# A nanobody interface with an Oerskovia DUF2283 protein

The starting design is a 116-residue nanobody (VHH) that sits against the strands and loops of a DUF2283 domain-containing protein from Oerskovia.

Target sequence, possibly one domain of the protein: MAEDRVVIKFDDEVDAAYITLQHVGEGQAVRQIVVDDGRLSGEVVLDLDRAGRLLGIELIGYRSLLEGRDA

Starting design: QLQLVESGGGLVQAGGSMRLSCAASGSIWNYVLGWHRQAPGKQRELVAAIGNKRPKYDDSVKGRFTISRDNTKNTVYLQMNSLKVEDTAVYYCARIDLALGGDAYWGQGTQVTVSS

The two are predicted to dock like this:
């Protein structure tokens, strides 16, 4: 399988996106790093498993994140 | 098995206020939380959602409704002010797992009725 593919899933209703870097099973994302920086126009969250592997990235307010704060 | 239980609904006069609560039997950390509503004969629609701290509102409720979360109590809230008859609906709490493609667990709903 070509399991190194990056996949983006959109939830347009809540204005969010998920970038899947590795397959994520239920309960596998047990740690988060929330990027807390006022220069971001939305929320960026790094999802990690118990071993510290980066599973994916949450983009909350993704349209604003794409446009940037000073756009 | 995760359970979401909404409370705080009921009858209220137009112009009034009401606060809905949604208690989760498990952690709400790492999830987007939402309130949706469904009026008779209509499709369920998003009212408000909240990420870590950033809210999103449907245009019809902006300035009147406020979503908030308390992760230590595993609870999400919807403060509804300046209620209108068109806000009458069953309100549903949702926990949305972005990592699992936006899969959601839903509560059973609480009726909000706004009378003129």
């Amino acid at each position: 399988m070509a399991e190194d593919r990056v996949v983006i899933k959109f939830d347009d209703e809540v204005d969010a996106a998920y970038i899947t870097l590795q397959h994520v099973g239920e309960g596998q994302a047990v740690r988060q790093i929330v990027v807390d920086d006022g220069r971001l126009s939305g929320e960026v969250v790094l999802d990690l498993d118990r071993a510290g592997r980066l599973l994916g990235i949450e983009l909350i307010g993704y349209r604003s994140l794409l446009e940037g704060r000073d756009a | 098995q995760l359970q979401l239980v909404e409370s705080g609904g009921g009858l209220v006069q137009a112009g009034g206020s009401m606060r809905l609560s949604c208690a989760a039997s498990g952690s709400i950390w790492n999830y987007v939380l939402g309130w949706h509503r469904q009026a008779p004969g209509k499709q369920r629609e998003l009212v408000a959602a909240i990420g870590n701290k950033r809210p999103k509102y449907d245009d019809s409720v902006k300035g009147r409704f406020t979503i908030s979360r308390d992760n230590t109590k595993n609870t999400v809230y919807l403060q509804m002010n300046s209620l209108k008859v068109e806000d009458t609906a069953v309100y549903y709490c949702a926990r949305i797992d972005l990592a699992l493609g936006g899969d959601a667990y839903w509560g059973q709903g609480t009726q909000v009725t706004v009378s003129s």

Numbering is sequential along each chain and follows no antibody scheme. Every structure and outcome here is computed, and none comes from an assay.

CDR2 makes backbone hydrogen bonds to target strand residue E43. Binder L46, A49 and K56 surround target V14, while framework H36 hydrogen-bonds to target E13. In CDR1, N30 meets target Q32 and V32 rests on target I60. CDR3 lays L98, A99 and L100 across target A16, Y18, E58, V24 and E26. This design is the first lead.

## The CDR loops against the target strands

The predicted interface for G101P is likely worse than that of the current lead. The CDR3 glycine only grazes target K9, and the proline variant cannot be placed with confidence. Proline may restrict a backbone shape the loop needs, though the contacts do not establish this. G101 stays.

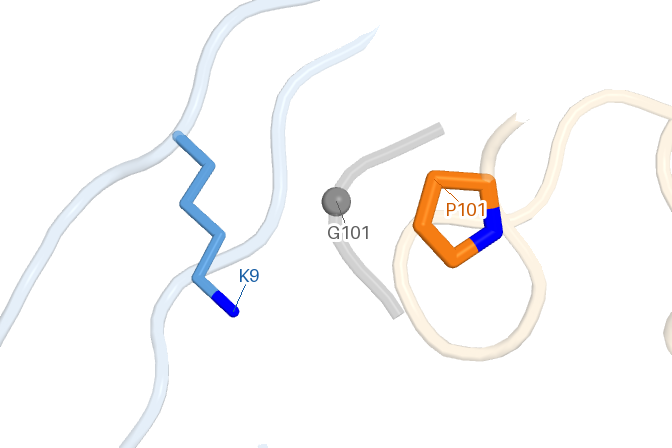
G101P is laid onto the earlier pose near target K9, with the old side chain gray, the new one orange and target residues blue. The close-ups each come from a single predicted structure, whose polar contacts are dashed; only those that persist from model to model count as bonds in the text.

V32M/N52K is predicted to be highly favorable. In CDR1, methionine keeps valine's contact with target I60 and also reaches target V14. In CDR2, lysine retains the backbone bond to target E43, lies along target V34, E43 and V45, and hydrogen-bonds to target Q32. Binder N30 loses a hydrogen bond to that glutamine, while binder L98 gains contact with target I60. Both longer side chains plausibly cover more hydrophobic surface, but their shares cannot be separated. This variant becomes the current lead.

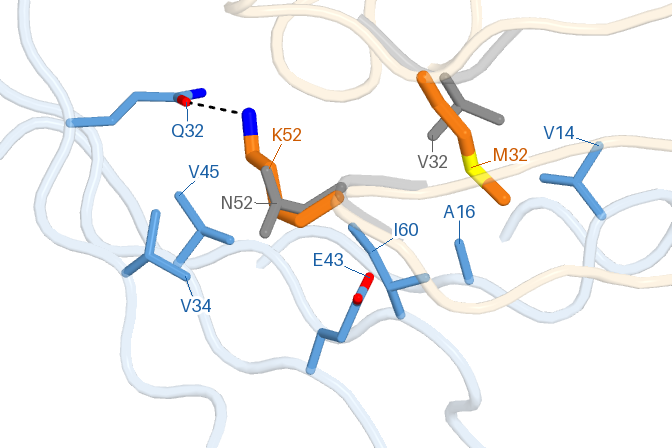
V32M/N52K is shown with target V14, Q32, V34, E43, V45 and I60.

The R54H variant is expected to bind about as strongly as the current lead. Histidine preserves the CDR2 backbone bond to target E43 and the packing on target G42, E43 and G61. It adds target I60 but gives up the hydrogen bond to target S64, and binder W29, N30 and K56 also shed contacts. Arginine's charge appears dispensable here, but with no gain, R54 stays.

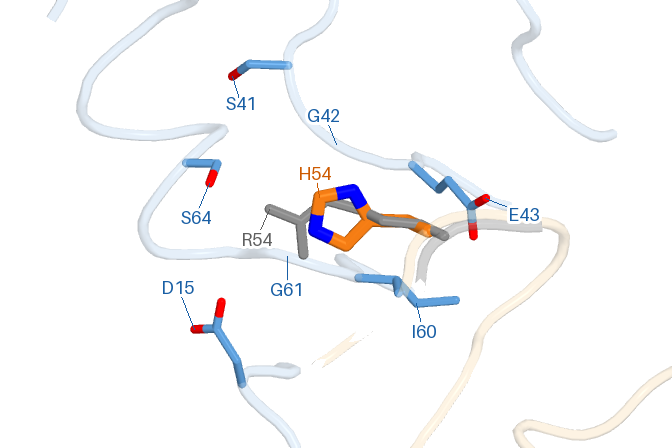
R54H is shown with target G42, E43, I60, G61 and S64.

When W29S is introduced into the current lead, predicted binding improves. The CDR1 tryptophan lies against target R31 and Q32, whereas serine only brushes the glutamine. Binder N30 moves its hydrogen bond from the backbone of target A29 to that of V30. Farther away, binder L100 gains target G25 and binder Y105 bonds to target E26. Removing the bulky ring may let the loops settle better. W29S is carried forward.

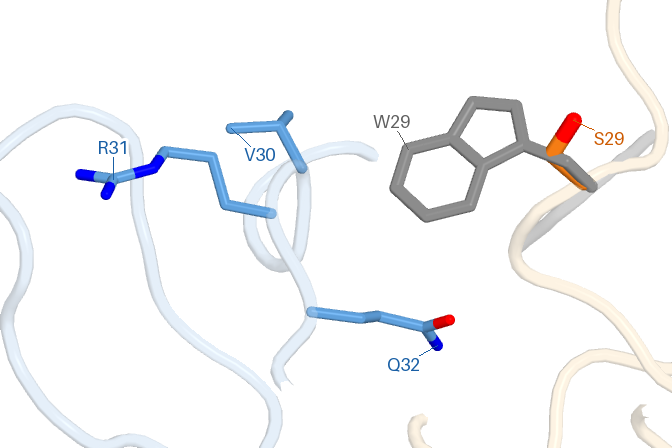
W29S is shown with target V30, R31 and Q32.

Predicted affinity for the K52L variant goes down. Leucine keeps the packing on target V34, E43 and V45 and the backbone bond, but cannot hydrogen-bond to target Q32. Binder N30 takes up that partner and releases target V30, while binder L98 trades target I60 for Y18. Hydrophobic packing alone seems insufficient at this CDR2 position, so K52 stays.

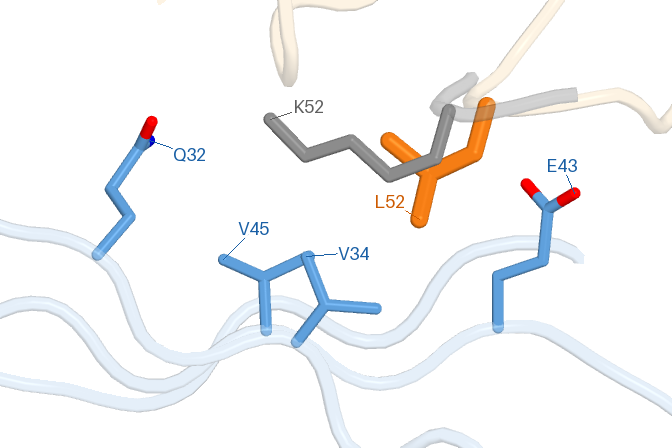
K52L is shown with target Q32, V34, E43 and V45.

## CDR3 around target A16 and Y18

The modelled interface for L98K is likely far worse than that of the current lead. Leucine sits on the strand surface formed by target A16, E58 and I60, and the lysine variant has no reliable pose. Despite the nearby glutamate, this partly hydrophobic site may make a charged group costly to bury. L98 stays.

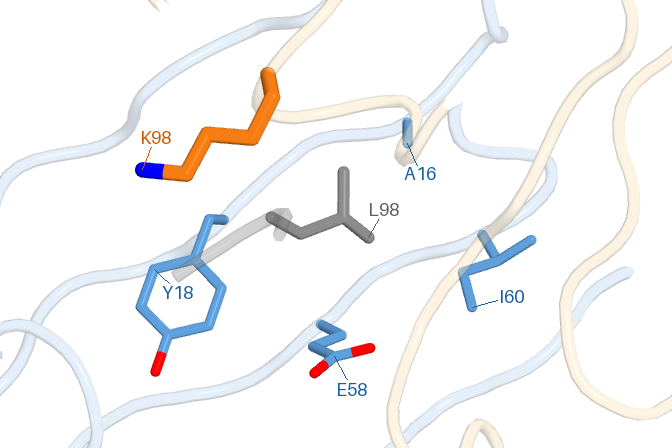
L98K is laid onto the earlier pose beside target A16, Y18, E58 and I60.

A99F is predicted to be strongly unfavorable. Alanine fits against target Y18 and V24, but with phenylalanine the binder's placement becomes uncertain. A reasonable inference is that the loop lies too close to the target here to accommodate a ring in place of a methyl group. A99 stays.

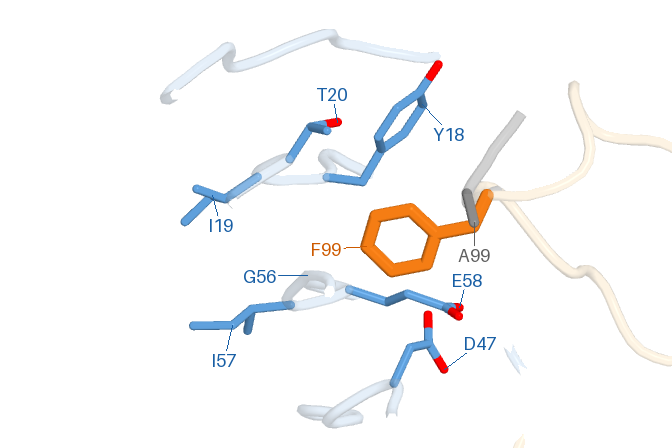
A99F is shown with target Y18, T20, D47 and E58.

## Along target V24 to Q32

The N30H variant is expected to bind about as well as the current lead. In CDR1, histidine loses asparagine's hydrogen bond to the backbone of target V30 but spreads across target V30, R31 and Q32. Its own backbone still bonds to target Q32. The added packing may offset the lost polar contact, and the lead keeps N30.

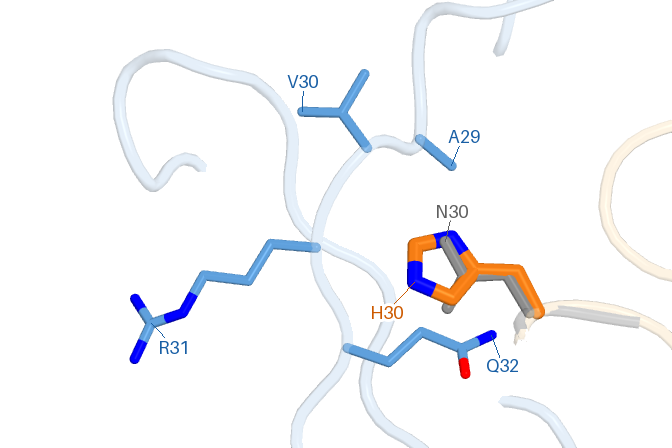
N30H is shown with target V30, R31 and Q32.

With L100R in the current lead, predicted binding is essentially unchanged. Arginine covers the same target loop residues as leucine, V24, G25 and E26, and adds a hydrogen bond to the backbone of target V24. Meanwhile, binder M32 loses target I60. This CDR3 position accepts a positive charge much more readily than position 98, perhaps because it is more exposed. L100 stays.

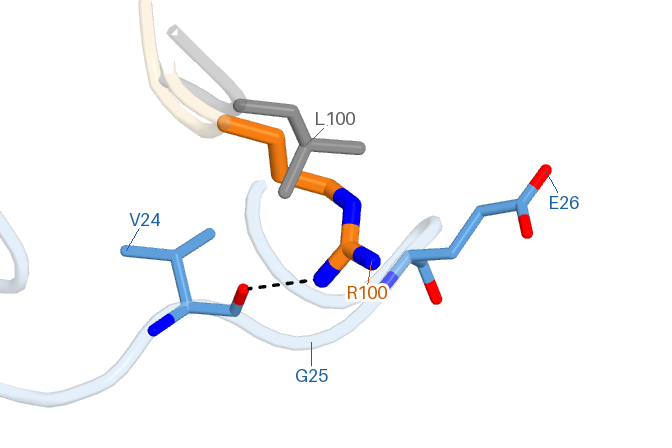
L100R is shown with target V24, G25 and E26.

## The CDR3 flanks and the surface around target V14 and I60

Predicted affinity for I96R/Y105F stays about the same. Isoleucine 96 scarcely reaches target D11 and V14, whereas arginine forms salt bridges with target D11 and E13 and rests on V14. Phenylalanine 105 lacks the hydroxyl of tyrosine, and the hydrogen bond to target E26 disappears. The two CDR3 mutations may offset each other, or both may matter little. Neither is kept.

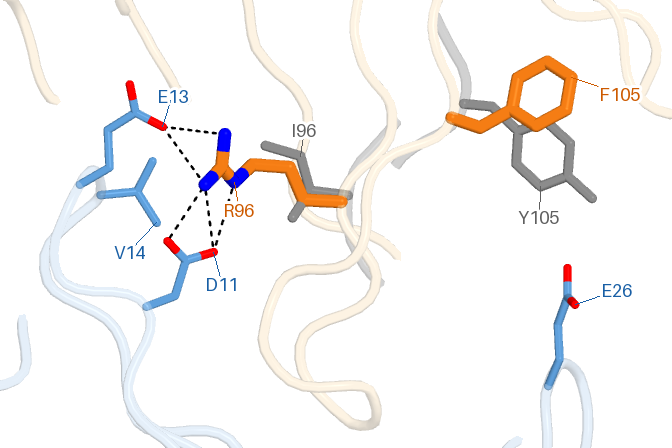
I96R/Y105F is shown with target D11, E13, V14 and E26.

The computed interface for M32V/R54T is likely far worse than that of the current lead. Valine still touches target I60 but no longer reaches V14. Threonine keeps the backbone bond to target E43 and adds a side-chain bond to it, yet loses target G61. Binder N30 also loses its bond to target V30. Both shorter side chains cover less of the target, and either could account for the drop. The lead is unchanged.

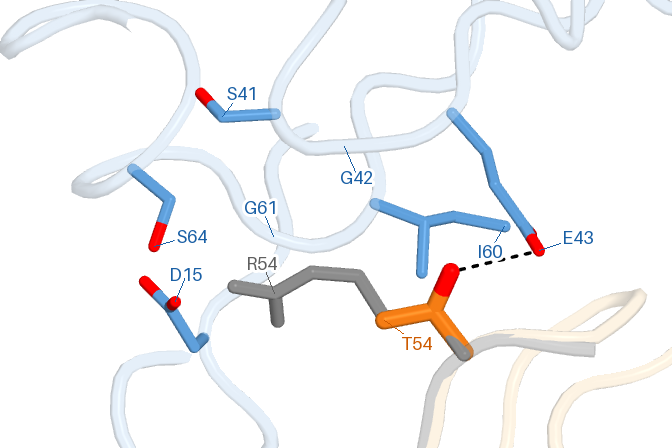
R54T, from M32V/R54T, is shown with target G42, E43, I60 and G61.

N30D/L98W is computed to be very unfavorable. In the lead, N30 bonds to target V30 and Q32, and L98 rests on target A16, E58 and I60. The variant gives no trustworthy pose for comparison. Tryptophan may crowd the leucine site, and aspartate lacks the amide that can donate a hydrogen bond to a backbone carbonyl. Neither effect is isolated, and both mutations are dropped.

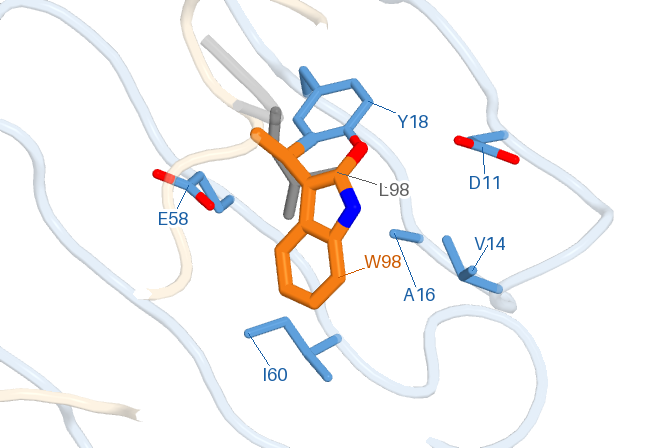
L98W, from N30D/L98W, is shown with target A16, Y18, E58 and I60.

The Y105I variant is predicted to bind about as strongly as the current lead. Isoleucine loses the hydrogen bond to target E26 and finds no stable partner, while binder L100 slips off target V24 and G25. These contacts between CDR3 and the target loop therefore seem to contribute little. Y105 stays.

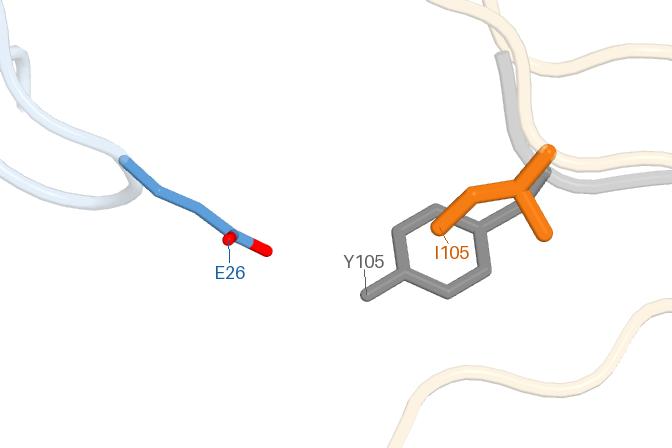
Y105I is shown with target E26.

When A104R is introduced into the current lead, modelled binding improves. The CDR3 alanine has no lasting target contact, while arginine forms salt bridges with target D11 and E13. Framework L46 also gains a backbone bond to target E13, although binder L100 and Y105 lose contacts along target V24 to E26. Pairing with the acidic patch probably explains the gain. Similar bridges bring no net benefit in I96R/Y105F, so the position supplying the charge may matter. A104R is carried forward.

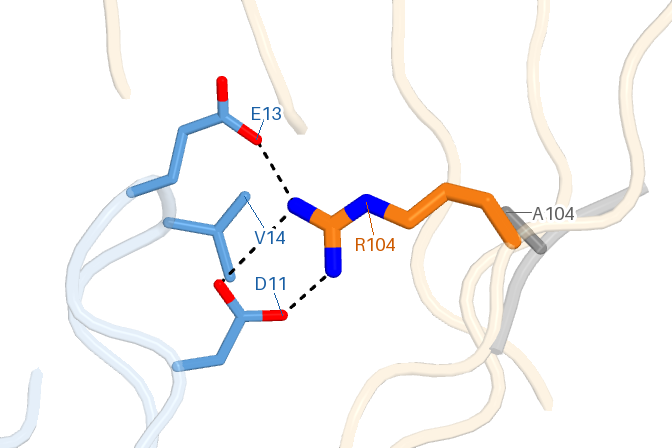
A104R is shown with target D11, E13 and V14.

Predicted affinity for M32F falls sharply. Phenylalanine touches target V14 and I60 just as methionine does, so the contacts do not explain the result. A flexible, unbranched chain may fit this CDR1 site in a way that a rigid ring cannot. M32 stays.

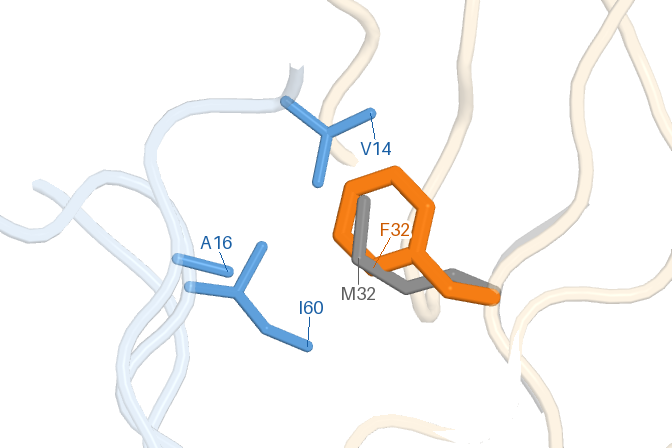
M32F is shown with target V14, A16 and I60.

## CDR2 along target E43

The predicted interface for R54Y is likely on a par with that of the current lead. Tyrosine preserves the packing on target G42, E43, I60 and G61 and the backbone bond to E43. Arginine's hydrogen bond to the backbone of target S41 goes, as does the contact of binder K56 with target D15. As with histidine, covering this surface seems to matter more than charge. R54 stays.

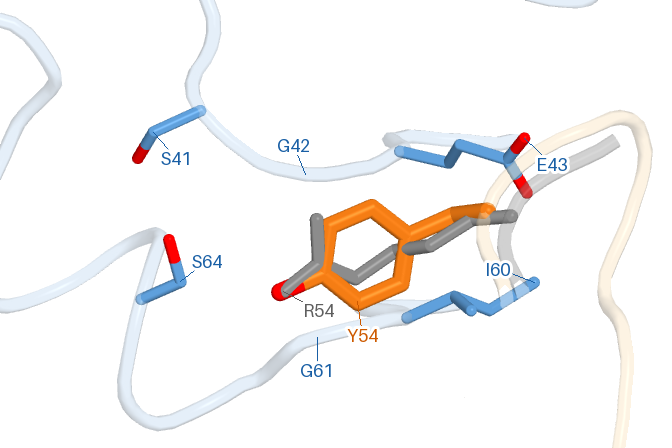
R54Y is shown with target S41, G42, E43, I60 and G61.

K52R/R104K is predicted to be unfavorable. Arginine 52 keeps the hydrogen bond to target Q32 and gains a salt bridge to target E58, but stops packing against target E43. Lysine 104 pairs with target E13 and leaves D11, and binder L46 loses its backbone bond to target E13. Both mutations conserve charge, which suggests that side-chain geometry matters at one or both sites. Neither is kept.

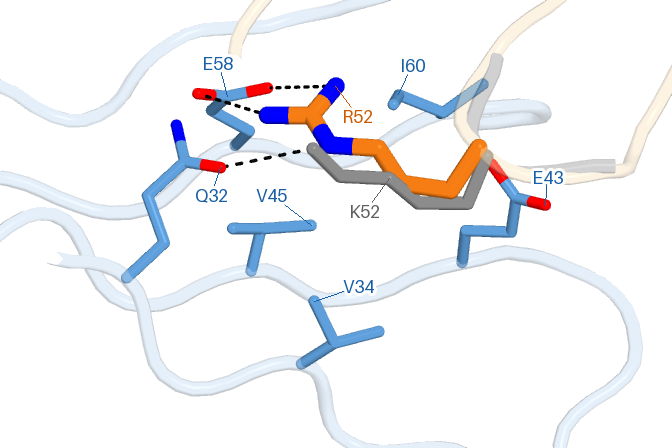
K52R, from K52R/R104K, is shown with target Q32, V34, E43, V45 and E58.

The K52Q/L100Y variant is expected to bind more weakly than the current lead. Glutamine retains the hydrogen bonds and the contact with target V34, but loses packing on target E43 and V45. Tyrosine 100 adds target G25 to the existing E26 contact. Elsewhere, binder M32 loses target I60. Reduced coverage at position 52 is a plausible cause, though the tyrosine cannot be excluded. The lead is unchanged.

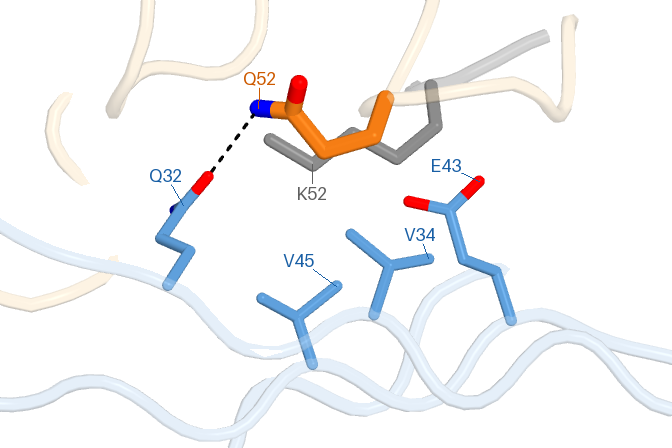
K52Q, from K52Q/L100Y, is shown with target Q32, V34, E43 and V45.

## The whole interface

The best design of the series carries W29S/V32M/N52K/A104R. It ranks far above the start, and its interface is predicted with confidence.

Final design: QLQLVESGGGLVQAGGSMRLSCAASGSISNYMLGWHRQAPGKQRELVAAIGKKRPKYDDSVKGRFTISRDNTKNTVYLQMNSLKVEDTAVYYCARIDLALGGDRYWGQGTQVTVSS

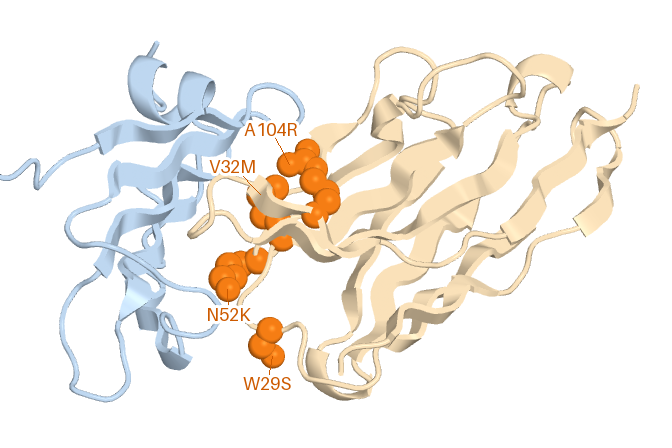
The final complex is shown with the target pale blue, the binder pale orange and the side chains that differ from the start as orange spheres.

The predictions favor a binder that covers the hydrophobic surface at target V14, A16, Y18 and I60 with closely fitting side chains: methionine at 32, leucine at 98 and alanine at 99. They also favor lysine at 52, which lies across target V34, E43 and V45 while bonding to Q32, and arginine at 104, facing target D11 and E13. Small serine is preferred to tryptophan at 29. The CDR2 backbone bonds to target E43 and the cluster around target V14 are present in both the starting and final designs.

There is more freedom at binder position 54, which accepts histidine or tyrosine, and at 30, 100 and 105, which accept histidine, arginine and isoleucine respectively. The predictions argue against phenylalanine at 32 or 99, lysine at 98, leucine at 52 and proline at 101. They also disfavor M32V/R54T, N30D/L98W, K52R/R104K and K52Q/L100Y, each judged only as a pair.